Scientist: The target is the VapC45 PIN like domain-containing protein from Streptomyces, possibly just one domain of it: MAEIESFVSEHATCTSMSLRPDDPDEEWVGKEWGIKERGVCYDENRAGINLLVVDDMKTFQAQAKKQRRAYFVGKNFAVYAGSPTLLTALQDSGLLYLLCKDRGKIPSGFKKEPALVDGCVLTNYAHGF

The starting nanobody, numbered sequentially along its chain, is: QVQLVETGGGLVQAGGSLRLSCAASGSLSDIYAMGWFRQAPGKEREFVATILLYSGRTYYADSVKGRFTISRDNGKNMVYLQMHSLKPEDTAIYYCAAREFYGVDYDDGTVYWGQGTQVTVSS

The predicted pose of the binder on its target:
């Protein structure tokens, strides 16, 4: 968790970091998502940033596809970009966006790497039109 | 609602230059990216350039890198495409686009399109 917090803080405001395994209406930590630990911090607009320690990346990506949720993914972690400020900051971070929706071709000037689940790719074309 | 109006298209000789402008109006608070696309007759619309409004980061199609520059005017909601070293294969209708942020759902927010402006490059 501390390494993820440090990384996100290099690109965005991340204050009042706390471990929050689940929300009242939503379970996160567990085998269903492949999430080991969840942290929440806040940006300059008090929007929550979800920092996820992932111990089963294939299960995580399958669940993200199933739930139609987009994440920036690293080797062992994911970050949920709940604001346009964080979205643009993480696109400059070197993280790749898990894209499971067909938006046509990803232009040749962008990165495209296979995801761990069929029908998804990892790309820096998160701002796709 | 967001409205986009392109200007600056026209006829130019190969090797020439043009500057396209896109004026954005309406509810712009949720717009996080703007870009240029083009469509030649009988072809699919293709990506040209994009600018991220919160960071200023720019991206280009390989076919236009080094020749085209996307920029924005602070405080005027204007986006520009400066085109240099134009080639006949750059002939197309050029569209301005704006991407709305829709942060929780995989099905992204609305994409707004302008009416397009014709660029014709003669040999």
């Amino acid at each position: 968790m501390a390494e993820i917090e440090s990384f996100v803080s290099e690109h965005a405001t991340c204050t009042s970091m706390s471990l929050r395994p689940d929300d009242p209406d939503e379970e996160w930590v567990g085998k269903e998502w492949g999430i080991k630990e969840r942290g929440v911090c806040y940006d300059e607009n008090r929007a929550g940033i979800n920092l996820l320690v992932v111990d089963d990346m294939k299960t995580f990506q399958a669940q993200a596809k199933k739930q139609r949720r987009a994440y920036f993914v690293g080797k062992n972690f994911a970050v949920y970009a709940g604001s346009p400020t964080l979205l643009t900051a993480l696109q400059d971070s070197g993280l790749l966006y898990l894209l499971c929706k067909d938006r046509g071709k990803i232009p040749s000037g962008f990165k495209k790497e296979p995801a761990l689940v069929d029908g998804c790719v990892l790309t820096n074309y998160a701002h796709g039109f | 609602q967001v409205q986009l109006v392109e200007t600056g298209g026209g006829l130019v000789q190969a090797g020439g230059s043009l500057r396209l402008s896109c004026a954005a109006s309406g509810s712009l608070s949720d717009i996080y990216a703007m870009g240029w696309f083009r469509q030649a007759p009988g072809k699919e619309r293709e990506f040209v350039a994009t600018i991220l409004l919160y960071s200023g980061r720019t991206y280009y199609a390989d076919s236009v890198k080094g020749r085209f520059t996307i920029s924005r005017d602070n405080g005027k909601n204007m986006v520009y495409l400066q085109m240099h070293s134009l080639k006949p294969e750059d002939t197309a209708i050029y569209y301005c686009a704006a991407r709305e942020f829709y942060g929780v759902d995989y099905d992204d927010g609305t994409v707004y399109w302008g009416q397009g402006t014709q660029v014709t490059v003669s040999s």

Colleague: All structures and effects on binding here are computed predictions, not experimental measurements.

Scientist: What does R99Y+G103D+Y106R do to the binder?

Colleague: It is expected to hurt. In the starting design, our reference, CDR3 residue Arg99 rests on target Phe129, Tyr106 rests on target Ala70, and Gly103 has no steady partner. The variant has no reliable pose. A new arginine may be unwelcome near target Arg68 and Lys101, but the three replacements cannot be judged separately.

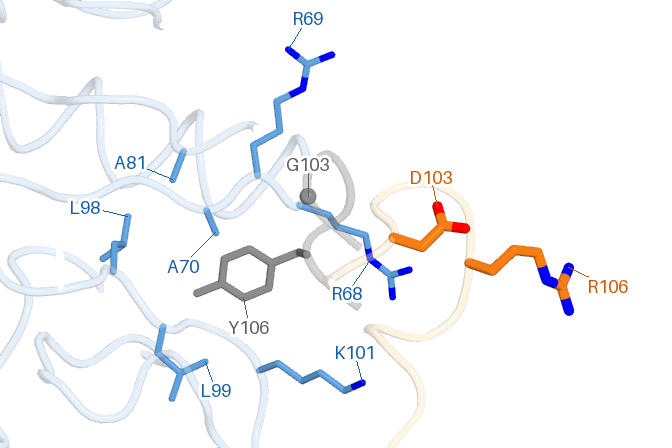
Y106R and G103D near target Arg68, Ala70 and Lys101, with the variant laid onto the earlier pose, old side chains gray, new ones orange and target residues blue. Throughout, dashed lines are the polar contacts of just the one model drawn; the description keeps to bonds found in a majority of the models.

Scientist: How about L52R in CDR2?

Colleague: Predicted affinity falls. Binder Leu52 packs against target Thr88 and His127, and with arginine the complex cannot be placed confidently. A long, charged side chain probably fits poorly where a compact hydrophobic one sat.

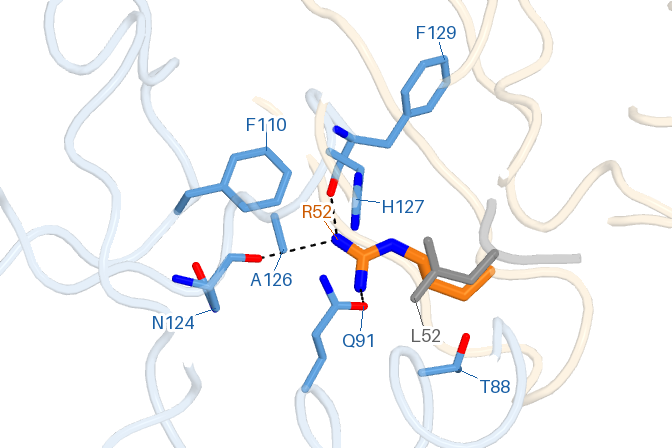
L52R with target Thr88, His127 and Phe129.

Scientist: And F101Y+Y106E+D108Y?

Colleague: That variant is inferior by the score. In the reference, binder Phe101 lies across target Gly82, Ser83 and Pro84, Tyr106 meets target Ala70, and Asp108 only grazes target Lys101. No dependable pose emerges afterward, so the contacts cannot say which replacement is responsible.

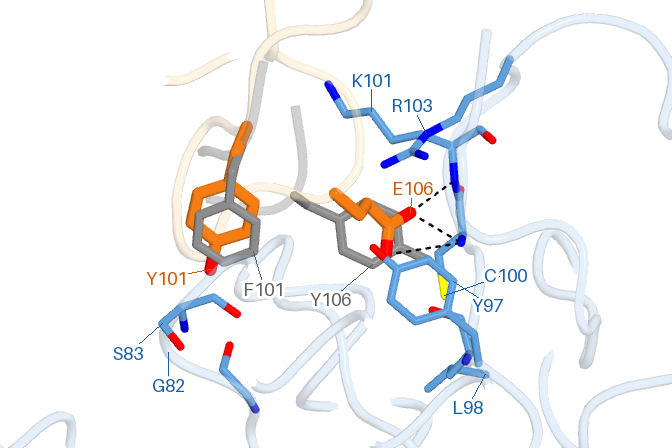
Y106E and F101Y with target Gly82, Ser83, Cys100 and Lys101.

Scientist: What happens with F101H alone?

Colleague: The modelled interface deteriorates, and the pose becomes uncertain. Histidine keeps a flat ring, but a smaller, more polar one. It probably covers target Gly82 through Pro84, where a loop enters a helix, less well than phenylalanine.

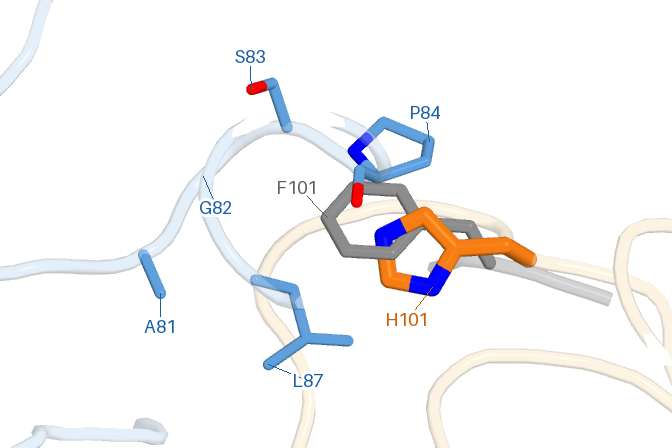
F101H beside target Gly82, Ser83 and Pro84.

Scientist: And F101V?

Colleague: This is expected to hurt too, again without a trustworthy pose. Valine is hydrophobic but short and branched. Taken with histidine, it suggests that this target patch needs both the breadth and the nonpolar face of the binder's phenyl ring.

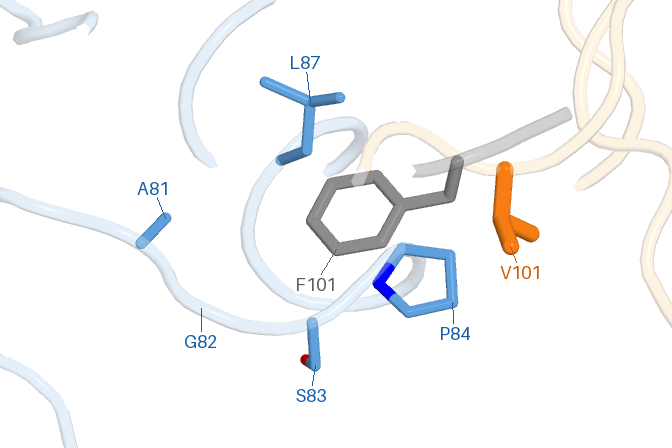
F101V beside target Gly82, Pro84 and Leu87.

Scientist: What comes of R57S+V104P?

Colleague: Predicted affinity rises sharply, and this becomes the reference. In CDR2, Arg57's salt bridge to target Asp92 gives way to a hydrogen bond from serine. In CDR3, Val104 packed on target Tyr80 and made a backbone hydrogen bond to it. Proline loses that bond but spreads its packing over target Tyr80, Ala81 and Gly82, and may stiffen the loop. Binder Tyr32 also gains a hydrogen bond to the backbone of target His127, and binder Ala33 now packs on that histidine while Tyr59 leaves it. Neither replacement can take the credit alone.

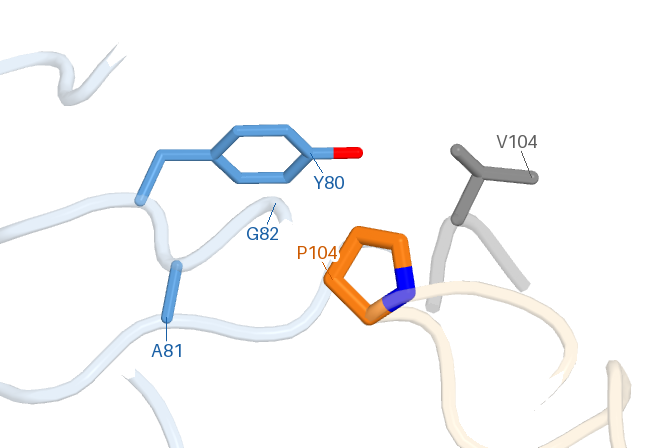
V104P against target Tyr80, Ala81 and Gly82, with the old binder laid onto the new pose.

Scientist: How does G35L+D105E fare?

Colleague: It is far inferior by the score. Binder Gly35 in CDR1 just brushes target Phe129, while Asp105 packs on target Arg69 and hydrogen bonds to the backbone of target Ala70. The variant cannot be positioned reliably. Leucine might crowd the phenylalanine, or the longer acid might overshoot its partner.

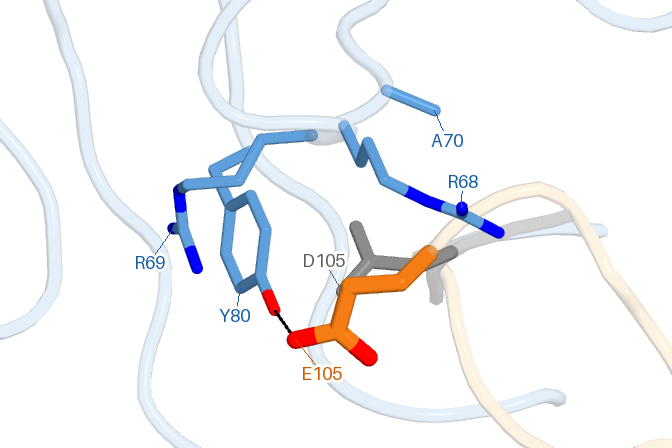
D105E near target Arg68, Arg69, Ala70 and Tyr80.

Scientist: What about A33G in CDR1?

Colleague: Predicted affinity falls steeply. Binder Ala33 packs against target His127, whereas glycine loses that contact and only skims target Phe129. The methyl group likely fills a small space, and removing it may also loosen the backbone.

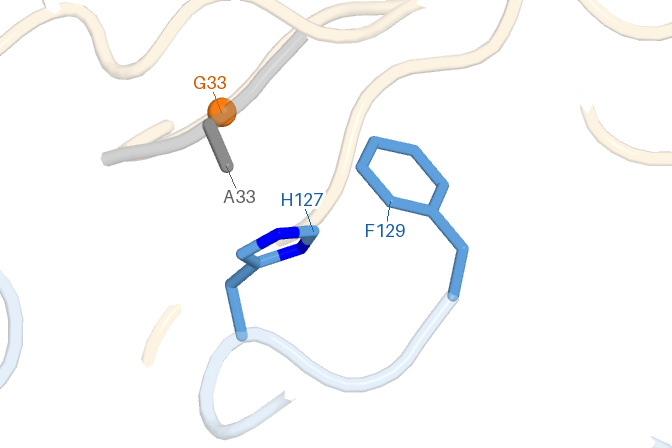
A33G with target His127 and Phe129.

Scientist: What is the effect of Y59H?

Colleague: The modelled interface deteriorates badly. In the reference, this CDR2 tyrosine hydrogen bonds to target Asp92 and packs on target Phe110. Histidine yields no convincing pose, perhaps because it is too short to serve both partners.

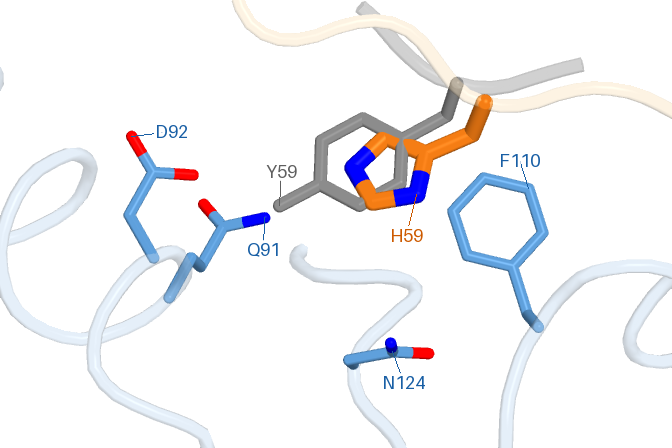
Y59H near target Asp92 and Phe110.

Scientist: And R99K?

Colleague: It is expected to help, and we carry it forward. Like the arginine, binder Lys99 hydrogen bonds to the backbone of target His127 and Gly128 and packs on target Phe129. Yet it sits near the like charge of target Arg103, binder Thr50 loses target His127, and binder Tyr106 loses target Cys100 and Lys101. The contacts do not explain the gain.

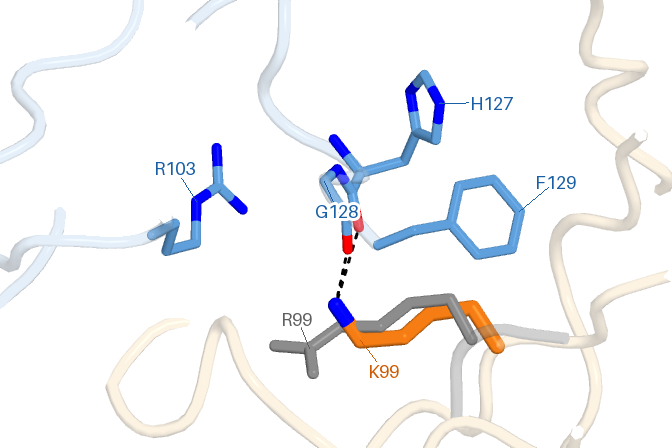
R99K with target Arg103, His127, Gly128 and Phe129.

Scientist: Where does L52N+A98W+D105M land?

Colleague: Far below the reference by the score, with no reliable pose. Binder Leu52 packed on target Thr88 and His127, and Ala98 lightly touched target Phe129. Binder Asp105 hydrogen bonded to target Tyr80 and the Ala70 backbone. Asparagine gives up hydrophobic surface, tryptophan adds much bulk, and methionine removes a carboxylate, so any of them could contribute.

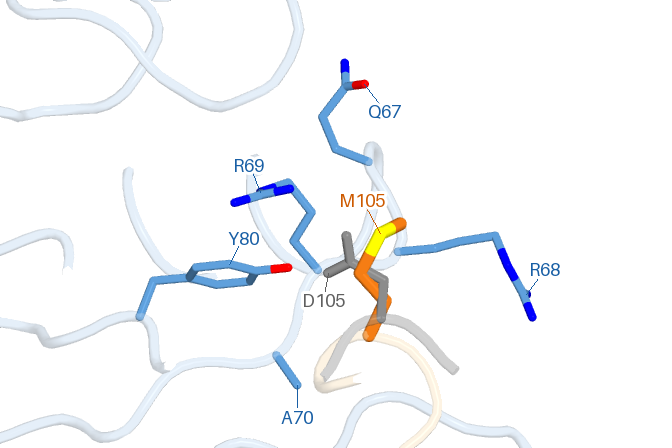
D105M near target Arg69, Ala70 and Tyr80.

Scientist: What does S55T+Y59R do?

Colleague: It is expected to hurt considerably. Binder Thr55 keeps serine's hydrogen bond to target Asp92 and adds packing on target Thr88. Binder Arg59 still touches target Phe110, but trades the Asp92 bond for bonds to the backbone of target Asn124 and Phe129. Meanwhile binder Ala33 and Leu52 lose target His127, although Lys99 gains packing there. That rearrangement may outweigh the new contacts, but I cannot assign it to one replacement.

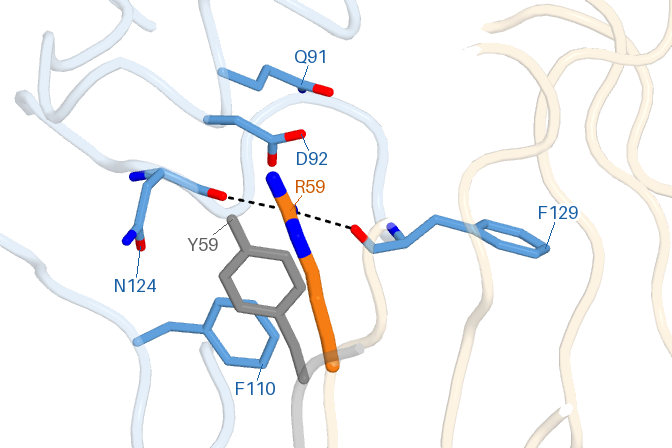
Y59R with target Asp92, Phe110, Asn124 and Phe129.

Scientist: How about D105Y+D107L+D108Y in CDR3?

Colleague: Predicted affinity drops a long way. Binder Tyr105 packs on target Arg68 but lacks aspartate's hydrogen bonds to target Ala70 and Tyr80. Binder Leu107 reaches target Tyr97 and Leu99, where Asp107 made only glancing contacts elsewhere. Binder Tyr108 exchanges salt bridges with target Lys101 and Arg103 for packing on Arg68 and Lys101 and a hydrogen bond to Arg68. Stripping three acids from a loop facing basic residues plausibly costs more than the packing returns.

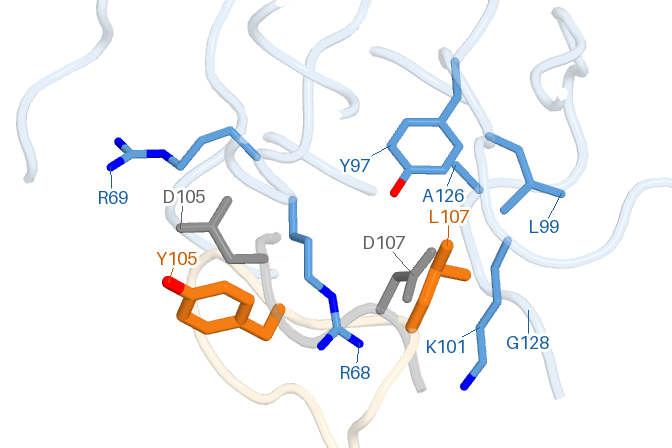
D107L and D105Y with target Arg68, Arg69, Tyr97 and Leu99.

Scientist: And Y59E?

Colleague: The modelled interface deteriorates severely, leaving no dependable pose. Glutamate has no ring to lay against target Phe110 and would bring negative charge toward target Asp92. Tyrosine's combination of ring and hydroxyl seems hard to replace here.

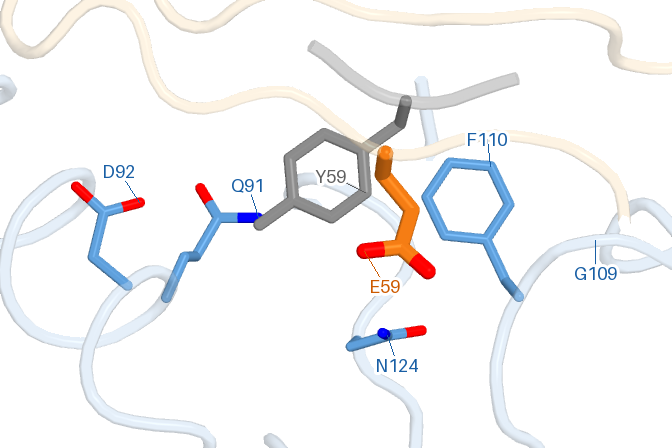
Y59E near target Asp92 and Phe110.

Scientist: What about D30N+Y106E+D108G?

Colleague: This variant is superior by the score and becomes the reference. Binder position 30 has no steady target contact before or after. Tyr106 had none in the previous reference, but Glu106 packs along target Leu99, Cys100 and Lys101 and hydrogen bonds to the backbone of the latter two. Binder Gly108 gives up the salt bridges to target Lys101 and Arg103. Elsewhere, binder Thr50 packs on and hydrogen bonds to target His127, and Lys99 no longer sits close to target Arg103. Glu106 is a plausible contributor, but it is never tested alone, and it also appears in the inferior F101Y+Y106E+D108Y variant.

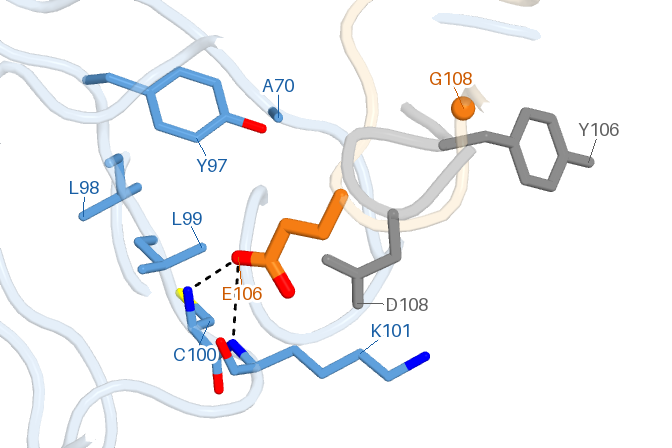
Y106E and D108G with target Leu99, Cys100 and Lys101, with the old binder laid onto the new pose.

Scientist: Which design is best overall?

Colleague: That last one, carrying D30N+R57S+R99K+V104P+Y106E+D108G. It is far superior to the start by the score, and its interface is predicted with confidence.

Its sequence is: QVQLVETGGGLVQAGGSLRLSCAASGSLSNIYAMGWFRQAPGKEREFVATILLYSGSTYYADSVKGRFTISRDNGKNMVYLQMHSLKPEDTAIYYCAAKEFYGPDEDGGTVYWGQGTQVTVSS

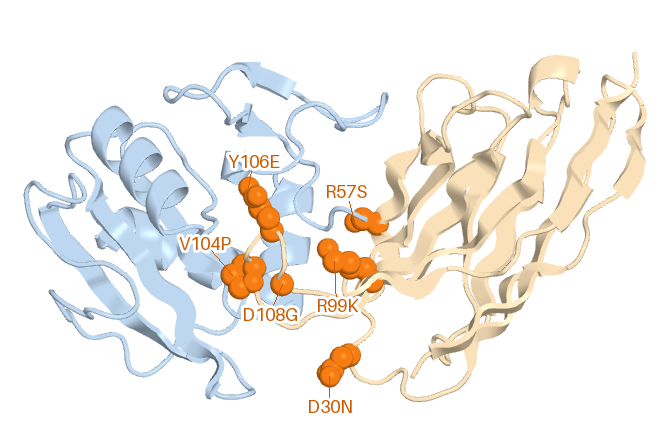
The whole final complex, with the target pale blue, the binder pale orange and side chains that differ from the start as orange spheres.

Scientist: So what does this target want from a binder?

Colleague: The predictions favor a close fit around target His127 and Phe129. Binder Tyr32, Ala33, Thr50 and Leu52 surround the histidine, Phe37, Ala97 and Val111 meet the phenylalanine, and Lys99 donates hydrogen bonds to the neighboring target backbone. Aromatic rings suit binder position 101, over target Gly82 to Pro84, and positions 47 and 59, against target Phe110. Target Asp92 is served by hydroxyls from binder Ser55, Ser57 and Tyr59. In CDR3, the favored combination has Pro104 against target Tyr80 to Gly82, followed by Asp105 and Glu106, acids that hydrogen bond to the target backbone.

The predictions argue against glycine at binder position 33, arginine at 52, histidine or valine at 101, and histidine or glutamate at 59. Replacing the CDR3 acids wholesale with bulky uncharged residues is also disfavored, although the best design does without Asp108.